# Substitutions in a minibinder against a Pseudovibrio methyltransferase

How can a helical binder cover exposed hydrophobic side chains while satisfying the polar groups around them? That is the problem at this site on a putative tRNA (adenine(37)-N6)-methyltransferase from Pseudovibrio, where strands and loops mix nonpolar surface with charges and backbone groups.

Target sequence: MQSLADLRSIGTVTAANGRFQLNIHPEYTPALLHLSDFSHALILWWADQAVTEQDRSTLQFPAPYAKANHEIGTFASRSPARPNPIGLSLVSLLNVDEQSGLITLPYINAEPGTPLLDIKPYFPASDKVEQSNGPDWCKHWPQSYEASADFNWTAEFT

Starting minibinder, 89 residues: PTREELIAKYEQFLADLAARDPHGEKNRKAANAEFIKIFFDAIESKSAEDQKRDLRELVKVVTEVDRLANDKPEEGFKLRADFLRKVIQ

Backbone model:
Amino acid sequence: MQSLADLRSIGTVTAANGRFQLNIHPEYTPALLHLSDFSHALILWWADQAVTEQDRSTLQFPAPYAKANHEIGTFASRSPARPNPIGLSLVSLLNVDEQSGLITLPYINAEPGTPLLDIKPYFPASDKVEQSNGPDWCKHWPQSYEASADFNWTAEFT
Amino acid sequence: PTREELIAKYEQFLADLAARDPHGEKNRKAANAEFIKIFFDAIESKSAEDQKRDLRELVKVVTEVDRLANDKPEEGFKLRADFLRKVIQ
């Protein structure tokens, strides 16, 4: 068994008055240099509410999605209950204050207080797939980040 | 904020924009920060449903302004101003 290096929290998610922000710890704000030149970023966060031994031992789910009537492996899902509860969110960057470390977002699917692990800029060359395919239970999902804003996600999870 | 206060903030945004070089990068960043601030002030008292609708439109506006930034920054400033007028109304 190989040990992994310690993870460092780089900040937290905050929310107030319908505004989501990433609040970057002062020691890491130098790493934000030029992030304001990007329209979008990938946010890695720690799902700190899914860290029990049982949560981290979860390798399958009976039927986690409304239109899937079979077991689904943890790695074929986005559930936070997984060996390493790392969340991944693509976000629009409404404003990046590189000096204060405040990044304003329209939304992020992480609770206020959630620790942040990393930020990577969105690169179309790395992150965009022009044509993809998947199982029938998610083929009706929006096909782009922009279209997802109008979709009713509540009915898609059990 | 009251409707009159929002209109005053919007008018101040337009005046600041007119007094600045819209092609300068520092001016573009300051304009964006003020735009986002006015937007959230304007939707603060709206229903949750109206807030979600306006936020979806904001994302579209920000995306288009970003696309225009290097080639047509004046159009980006106008797009933001027109959007705020609609949100405040």
């Amino acid at each position: 068994m190989q040990s992994l290096a310690d993870l460092r929290s780089i900040g937290t998610v905050t929310a107030a008055n319908g505004r989501f922000q990433l609040n970057i710890h002062p020691e890491y704000t130098p790493a934000l240099l030029h992030l304001s030149d990007f329209s979008h970023a990938l946010i890695l966060w720690w799902a700190d509410q899914a860290v029990t031994e049982q949560d981290r031992s979860t390798l399958q789910f009976p039927a986690p999605y409304a239109k899937a009537n079979h077991e689904i492996g943890t790695f074929a899902s986005r559930s936070p209950a997984r060996p390493n509860p790392i969340g991944l969110s693509l976000v629009s960057l409404l404003n990046v204050d590189e000096q204060s470390g405040l990044i304003t977002l329209p939304y992020i699917n992480a609770e206020p207080g959630t620790p942040l692990l990393d930020i990577k800029p969105y690169f179309p060359a790395s992150d965009k797939v022009e044509q993809s395919n998947g199982p029938d239970w998610c083929k009706h999902w929006p096909q782009s980040y922009e279209a997802s804003a109008d979709f009713n996600w509540t009915a898609e999870f059990t | 904020p009251t409707r009159e206060e929002l209109i005053a903030k919007y008018e101040q945004f337009l005046a600041d924009l007119a007094a600045r070089d819209p092609h300068g990068e520092k001016n573009r960043k300051a304009a964006n920060a003020e735009f986002i601030k006015i937007f959230f002030d304007a939707i603060e008292s709206k229903s949750a449903e109206d807030q979600k609708r306006d936020l979806r439109e904001l994302v579209k506006v920000v995306t288009e302004v970003d696309r225009l930034a290097n080639d047509k920054p004046e159009e980006g400033f106008k797009l933001r101003a027109d959007f705020l007028r609609k949100v405040i109304q």

All structures and binding changes here are computed predictions, not experimental observations. Each candidate is made from the current lead and compared with it, and its substitutions carry forward only if it takes the lead.

## N32H and A33G

Q: On binder helix 2, Asn32 hydrogen-bonds to target Asn95 and the backbone of target Leu94, while Ala33 grazes that Asn95. What do N32H and A33G do?

A: They are predicted to impair binding. No reliable pose emerges, but histidine may fit the hydrogen bonds poorly, and glycine may loosen the helix.

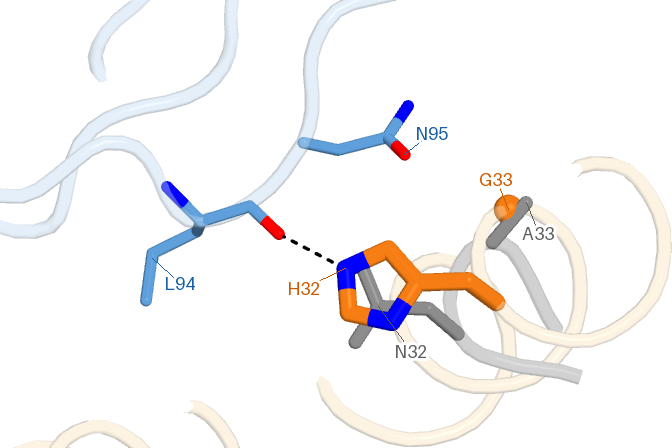
N32H and A33G beside target Leu94 and Asn95, with old side chains gray, new ones orange and target residues blue. The close-ups each come from a single predicted structure, whose polar contacts are dashed; some don't hold up in repeat predictions, and the text doesn't count them.

## E44K and V59K

Q: Binder Glu44 on helix 2 brushes target Asn17, and binder Val59 on helix 3 rests on target Pro106. How do E44K and V59K fare?

A: This candidate is a poorer predicted binder, with uncertain placement. A charge against the nonpolar proline ring is a plausible cause.

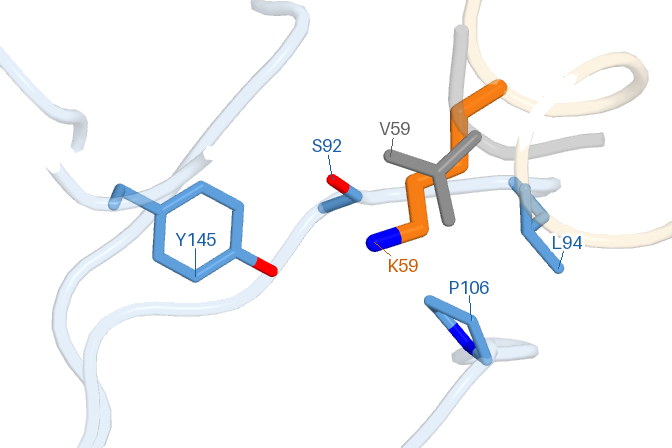
V59K near target Ser92, Leu94, Pro106 and Tyr145.

## I36Y and V59S

Q: Binder Ile36 on helix 2 lies against target Leu94, and binder Val59 against target Pro106. What follows from I36Y and V59S?

A: Binding is predicted to be severely impaired. The contacts are unresolved, though tyrosine may crowd one hydrophobic contact while serine weakens the other.

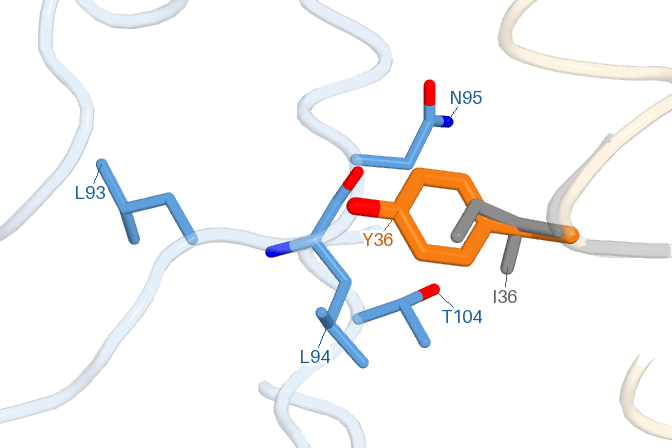
I36Y, overlaid on the earlier design's pose, near target Leu93, Leu94, Asn95 and Thr104.

## G24E and L58I

Q: Binder Gly24, in a loop, has no stable target contact, while binder Leu58 on helix 3 meets target Leu94. What about G24E and L58I?

A: The pair is predicted to improve binding, and this candidate becomes the current lead. Binder Ile58 still meets target Leu94 and binder Glu24 finds no steady partner, so these contacts do not explain the gain.

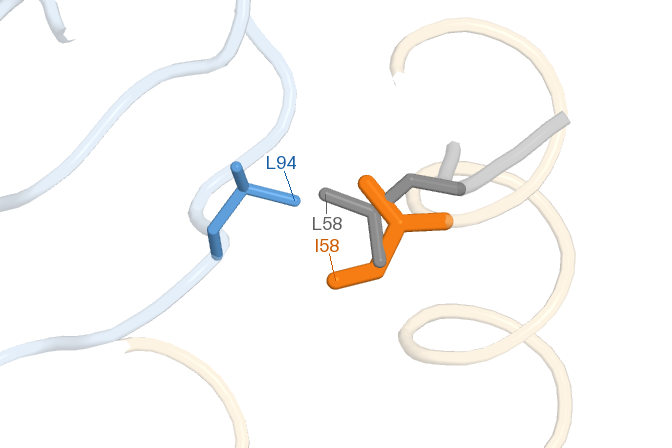
L58I beside target Leu94.

## N32S and I58M

Q: Binder Asn32 hydrogen-bonds to target Leu94 and Asn95, and binder Ile58 touches the same leucine. How do N32S and I58M compare?

A: The result is a much poorer predicted binder that lacks a dependable pose. Serine may be too short to make both bonds, and methionine may pack differently.

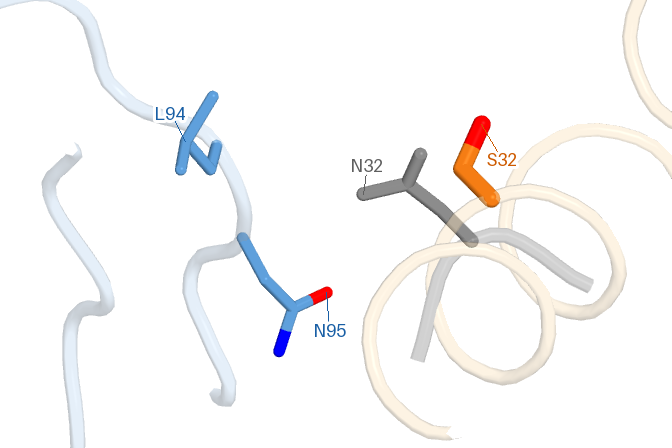
N32S beside target Leu94 and Asn95.

## I36P and K52G

Q: Binder Ile36 now contacts target Leu94 and Thr104, while binder Lys52 on helix 3 skims target Ala149. What happens with I36P and K52G?

A: They are predicted to impair binding greatly, leaving no clear docking arrangement. Proline and glycine both tend to destabilize helices, so the binding face may deform.

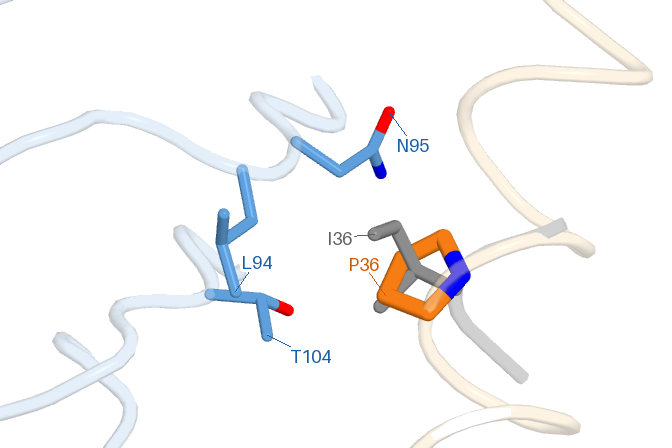
I36P near target Leu94, Asn95 and Thr104.

## A33K and R80Q

Q: Binder Ala33 just reaches target Asn95, and binder Arg80 on helix 4 has no lasting target contact. What do A33K and R80Q bring?

A: This is a far poorer predicted binder. Its pose is uncertain, and the sparse original contacts do not explain the loss.

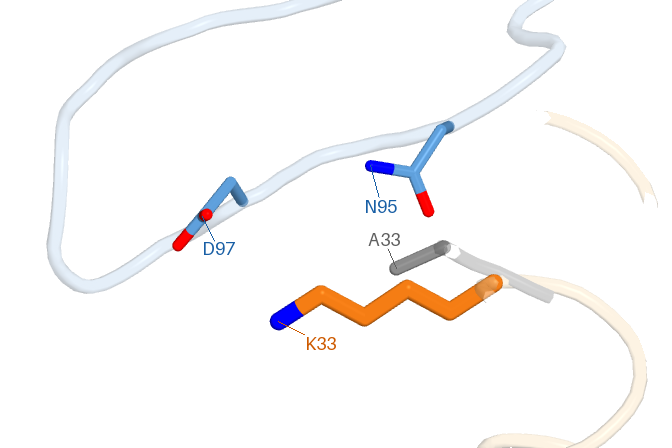
A33K near target Asn95 and Asp97.

## A33N and V62F

Q: Binder Ala33 borders target Asn95, and binder Val62 on helix 3 presses on target Leu94. How do A33N and V62F perform?

A: A large impairment of binding is predicted, without a trustworthy pose. Phenylalanine may overfill the space beside the leucine, although neither substitution is tested alone.

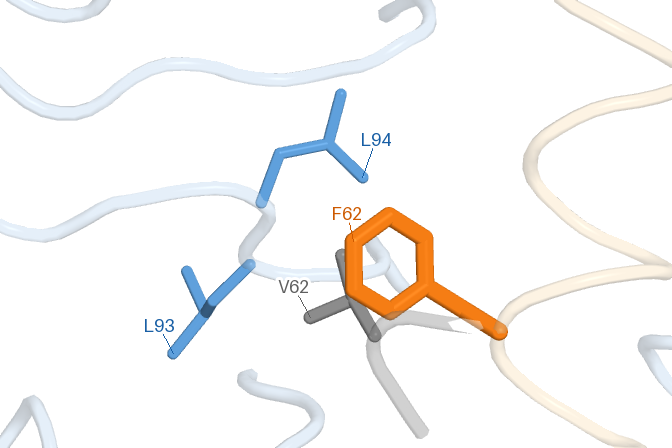
V62F beside target Leu93 and Leu94.

## F40D and V59M

Q: Binder Phe40 on helix 2 covers target Gly18, Arg19, Leu94 and Thr104, and binder Val59 contacts target Ser92 and Pro106. What comes of F40D and V59M?

A: Together they are predicted to impair binding sharply. No convincing complex emerges, perhaps because a small charged group cannot replace the ring's broad packing.

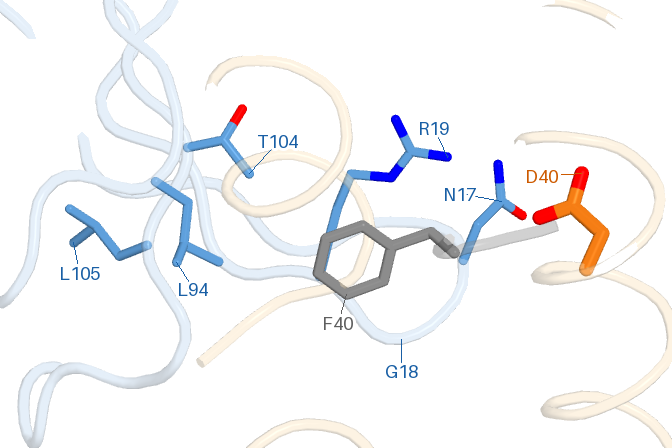
F40D, overlaid on the earlier design's pose, near target Gly18, Arg19, Leu94 and Thr104.

## L55N and V59S

Q: On binder helix 3, Leu55 and Val59 both sit against target Pro106, and the valine also meets target Ser92. What do L55N and V59S change?

A: They give a poorer predicted binder. Binder Asn55 keeps the proline contact and hydrogen-bonds to the backbone of target Gly18, but binder Ser59 only grazes target Ser92, Leu94 and Pro106. The new bond apparently cannot repay the lost packing.

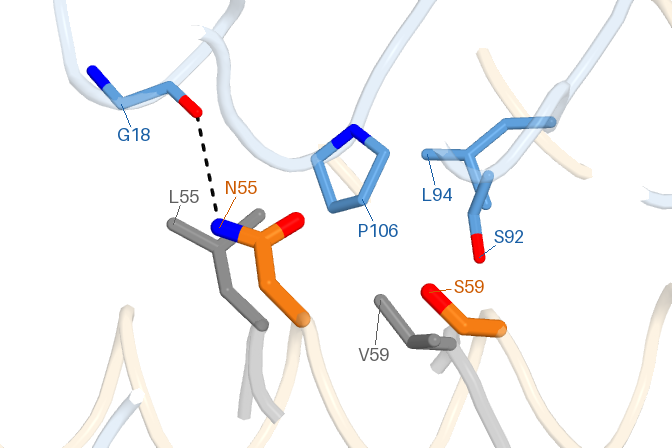
L55N and V59S near target Gly18, Ser92, Leu94 and Pro106.

## N32Q and A33H

Q: Binder Asn32 bonds to both target Leu94 and Asn95, and binder Ala33 lightly touches the latter. What is the effect of N32Q and A33H?

A: They are predicted to impair binding. Binder Gln32 keeps only the bond to the target Leu94 backbone, while binder His33 takes over target Asn95. One short amide may serve both partners better than two larger side chains.

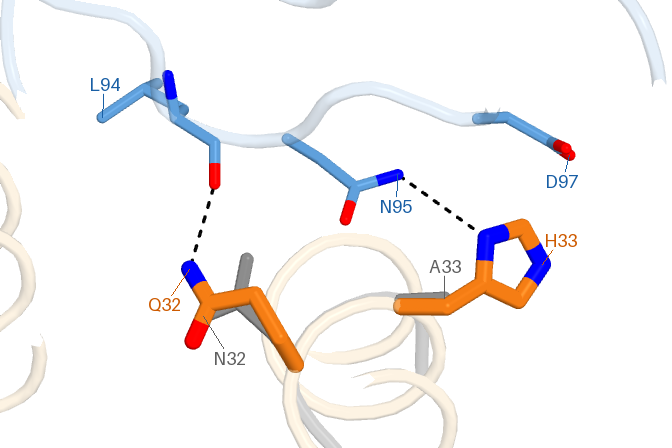
N32Q and A33H near target Leu94, Asn95 and Asp97.

## N32H and A33I

Q: Binder Asn32 bridges target Leu94 and Asn95, with binder Ala33 at the fringe of that contact. What if the substitutions are N32H and A33I?

A: A much poorer predicted binder results, with no settled pose. The drop exceeds that for N32H with A33G, hinting that branched isoleucine fits badly, though the lead has since changed.

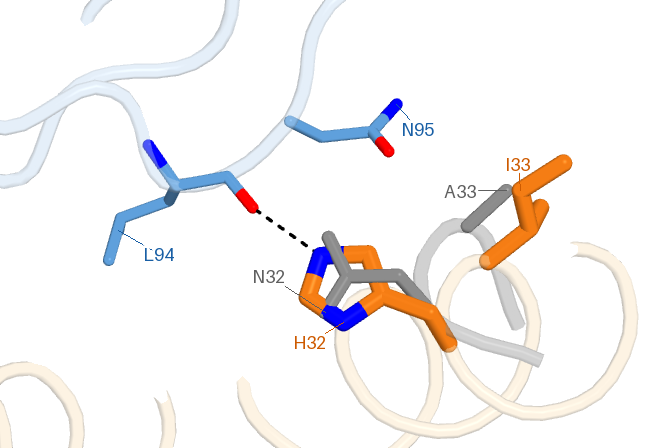
N32H and A33I beside target Leu94 and Asn95.

## K37D and I58V

Q: Binder Lys37 on helix 2 has no steady target partner, and binder Ile58 leans on target Leu94. How do K37D and I58V fare?

A: This candidate is a better predicted binder and becomes the current lead. Binder Asp37 forms a salt bridge with target Arg19, while binder Val58 retains the leucine contact. The new charge pair probably contributes.

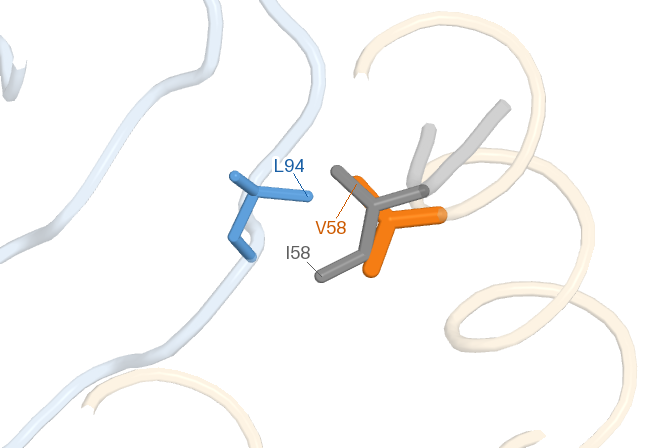
I58V beside target Leu94.

## D41A and D66K

Q: Binder Asp41 on helix 2 brushes target Arg19, and binder Asp66 on helix 3 skims target Phe38 and Ser39. What follows from D41A and D66K?

A: They are predicted to improve binding greatly, and both enter the current lead. Binder Lys66 hydrogen-bonds to the backbone of target Ser36, Phe38 and Leu93 and lies along target Phe38 and Ser39. Binder Thr63 gains contact with that Ser39, while binder Ala41 has no steady partner. Lysine's reach toward backbone carbonyls likely helps, though its effect is not isolated.

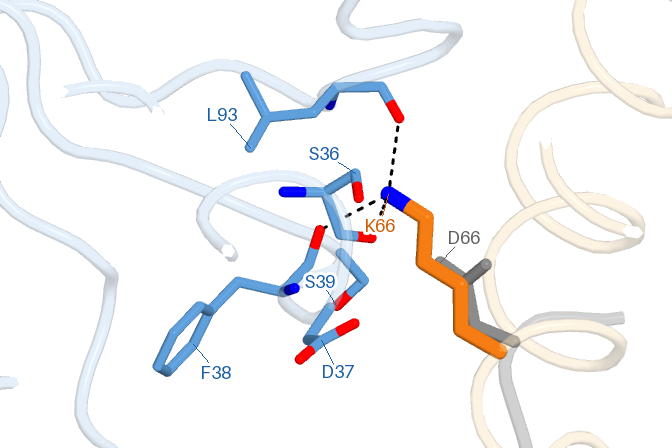
D66K among target Ser36, Asp37, Phe38, Ser39 and Leu93.

## D37V and K66Y

Q: Binder Asp37 pairs with target Arg19, and binder Lys66 bonds to the backbone of target Ser36, Phe38 and Leu93. What do D37V and K66Y do?

A: Binding is predicted to be impaired. The salt bridge disappears, as does binder Thr63's contact. Binder Tyr66 lies against target Asp37, Phe38 and Ser39 and keeps the backbone bonds except that to target Ser36. Any of these losses could matter.

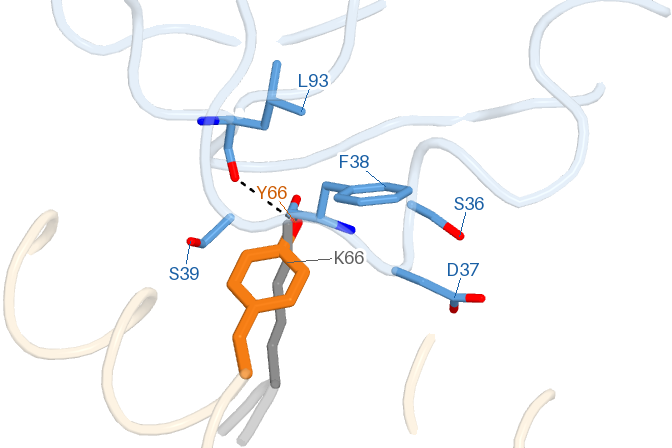
K66Y among target Ser36, Asp37, Phe38, Ser39 and Leu93.

## Y10F and K26E

Q: Neither Tyr10 on binder helix 1 nor Lys26 on binder helix 2 consistently touches the target. What about Y10F and K26E?

A: Predicted binding is essentially unchanged, so the current lead stays. The new residues also lack steady target contacts, which probably explains why.

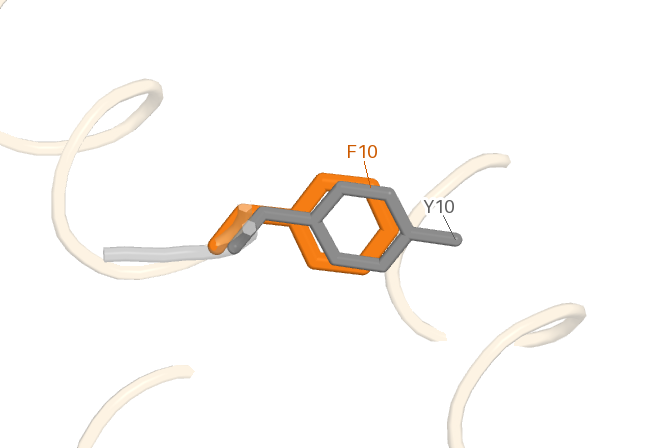
Y10F, with no target residue near enough to draw.

## F40S and K52R

Q: Binder Phe40 spans target Gly18, Arg19, Leu94 and Thr104, while binder Lys52 just reaches target Asp150. How do F40S and K52R compare?

A: They make a far poorer predicted binder. Binder Ser40 touches and hydrogen-bonds to target Arg19 alone, binder Asp37 loses its salt bridge, and binder Arg52 finds no stable partner. The ring may both cover nonpolar surface and position the target arginine.

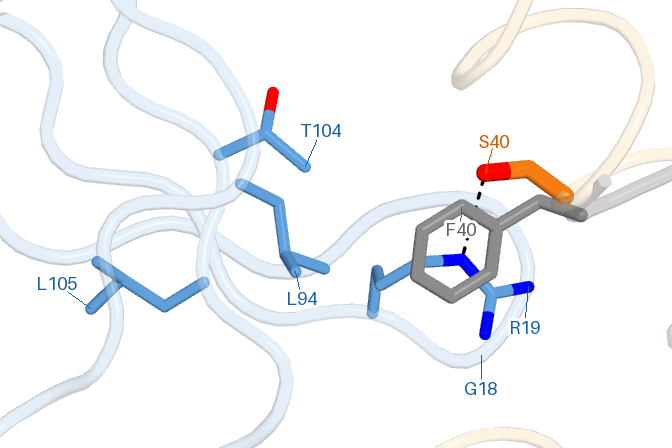
F40S near target Gly18, Arg19, Leu94 and Thr104.

## R20L and R56S

Q: Binder Arg20, in a loop, has no regular target contact. Binder Arg56 on helix 3 rests on target Ala149 and Asp150, forming a salt bridge with the latter. What happens with R20L and R56S?

A: Predicted binding stays about level, and neither substitution is kept. Neither new residue engages the target steadily, suggesting that the lost bridge adds little, perhaps because water competes for its charges.

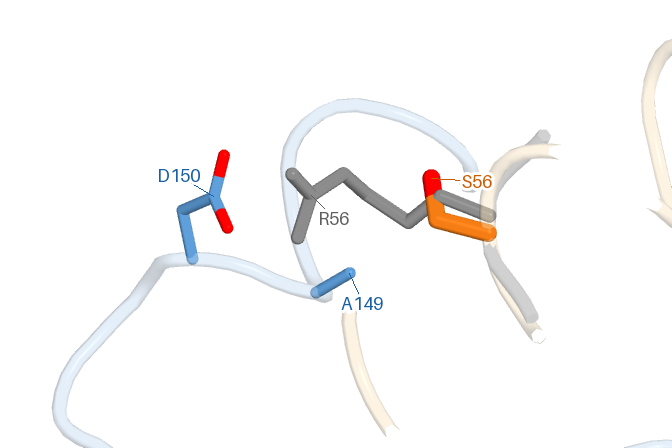
R56S near target Ala149 and Asp150.

## What this target wants from a binder

The best design carries G24E, K37D, D41A, L58V (by way of isoleucine) and D66K, and is a far better predicted binder than the start.

Final sequence: PTREELIAKYEQFLADLAARDPHEEKNRKAANAEFIDIFFAAIESKSAEDQKRDLREVVKVVTEVKRLANDKPEEGFKLRADFLRKVIQ

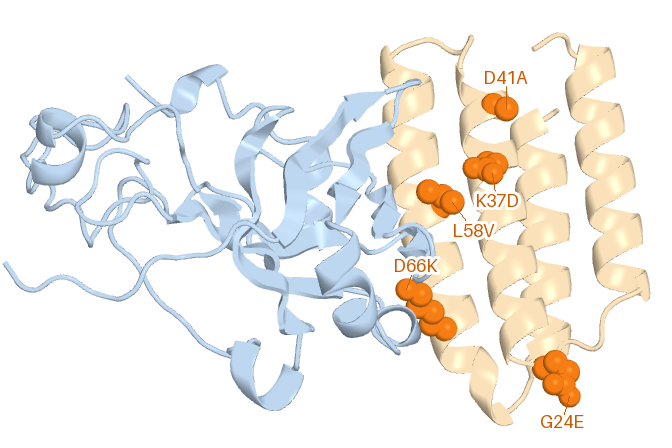
The final complex, with the target pale blue, the binder pale orange and side chains that differ from the start as orange spheres.

The predictions favor a hydrophobic face on binder helices 2 and 3. Binder Ile36, Phe40, Val58 and Val62 surround target Leu94, while binder Leu55 and Val59 cover target Pro106. An aromatic ring appears to suit position 40, and aliphatic side chains the rest.

Around that face, they favor a short amide at binder position 32 for target Leu94 and Asn95, an acid at binder position 37 for target Arg19, and lysine at binder position 66 for the target backbone. The salt bridge from binder Arg56 appears dispensable.

They disfavor polar or oversized replacements in the hydrophobic face, helix-breaking residues, and replacing binder Ala33. Because the substitutions come in pairs, each of these preferences remains an inference.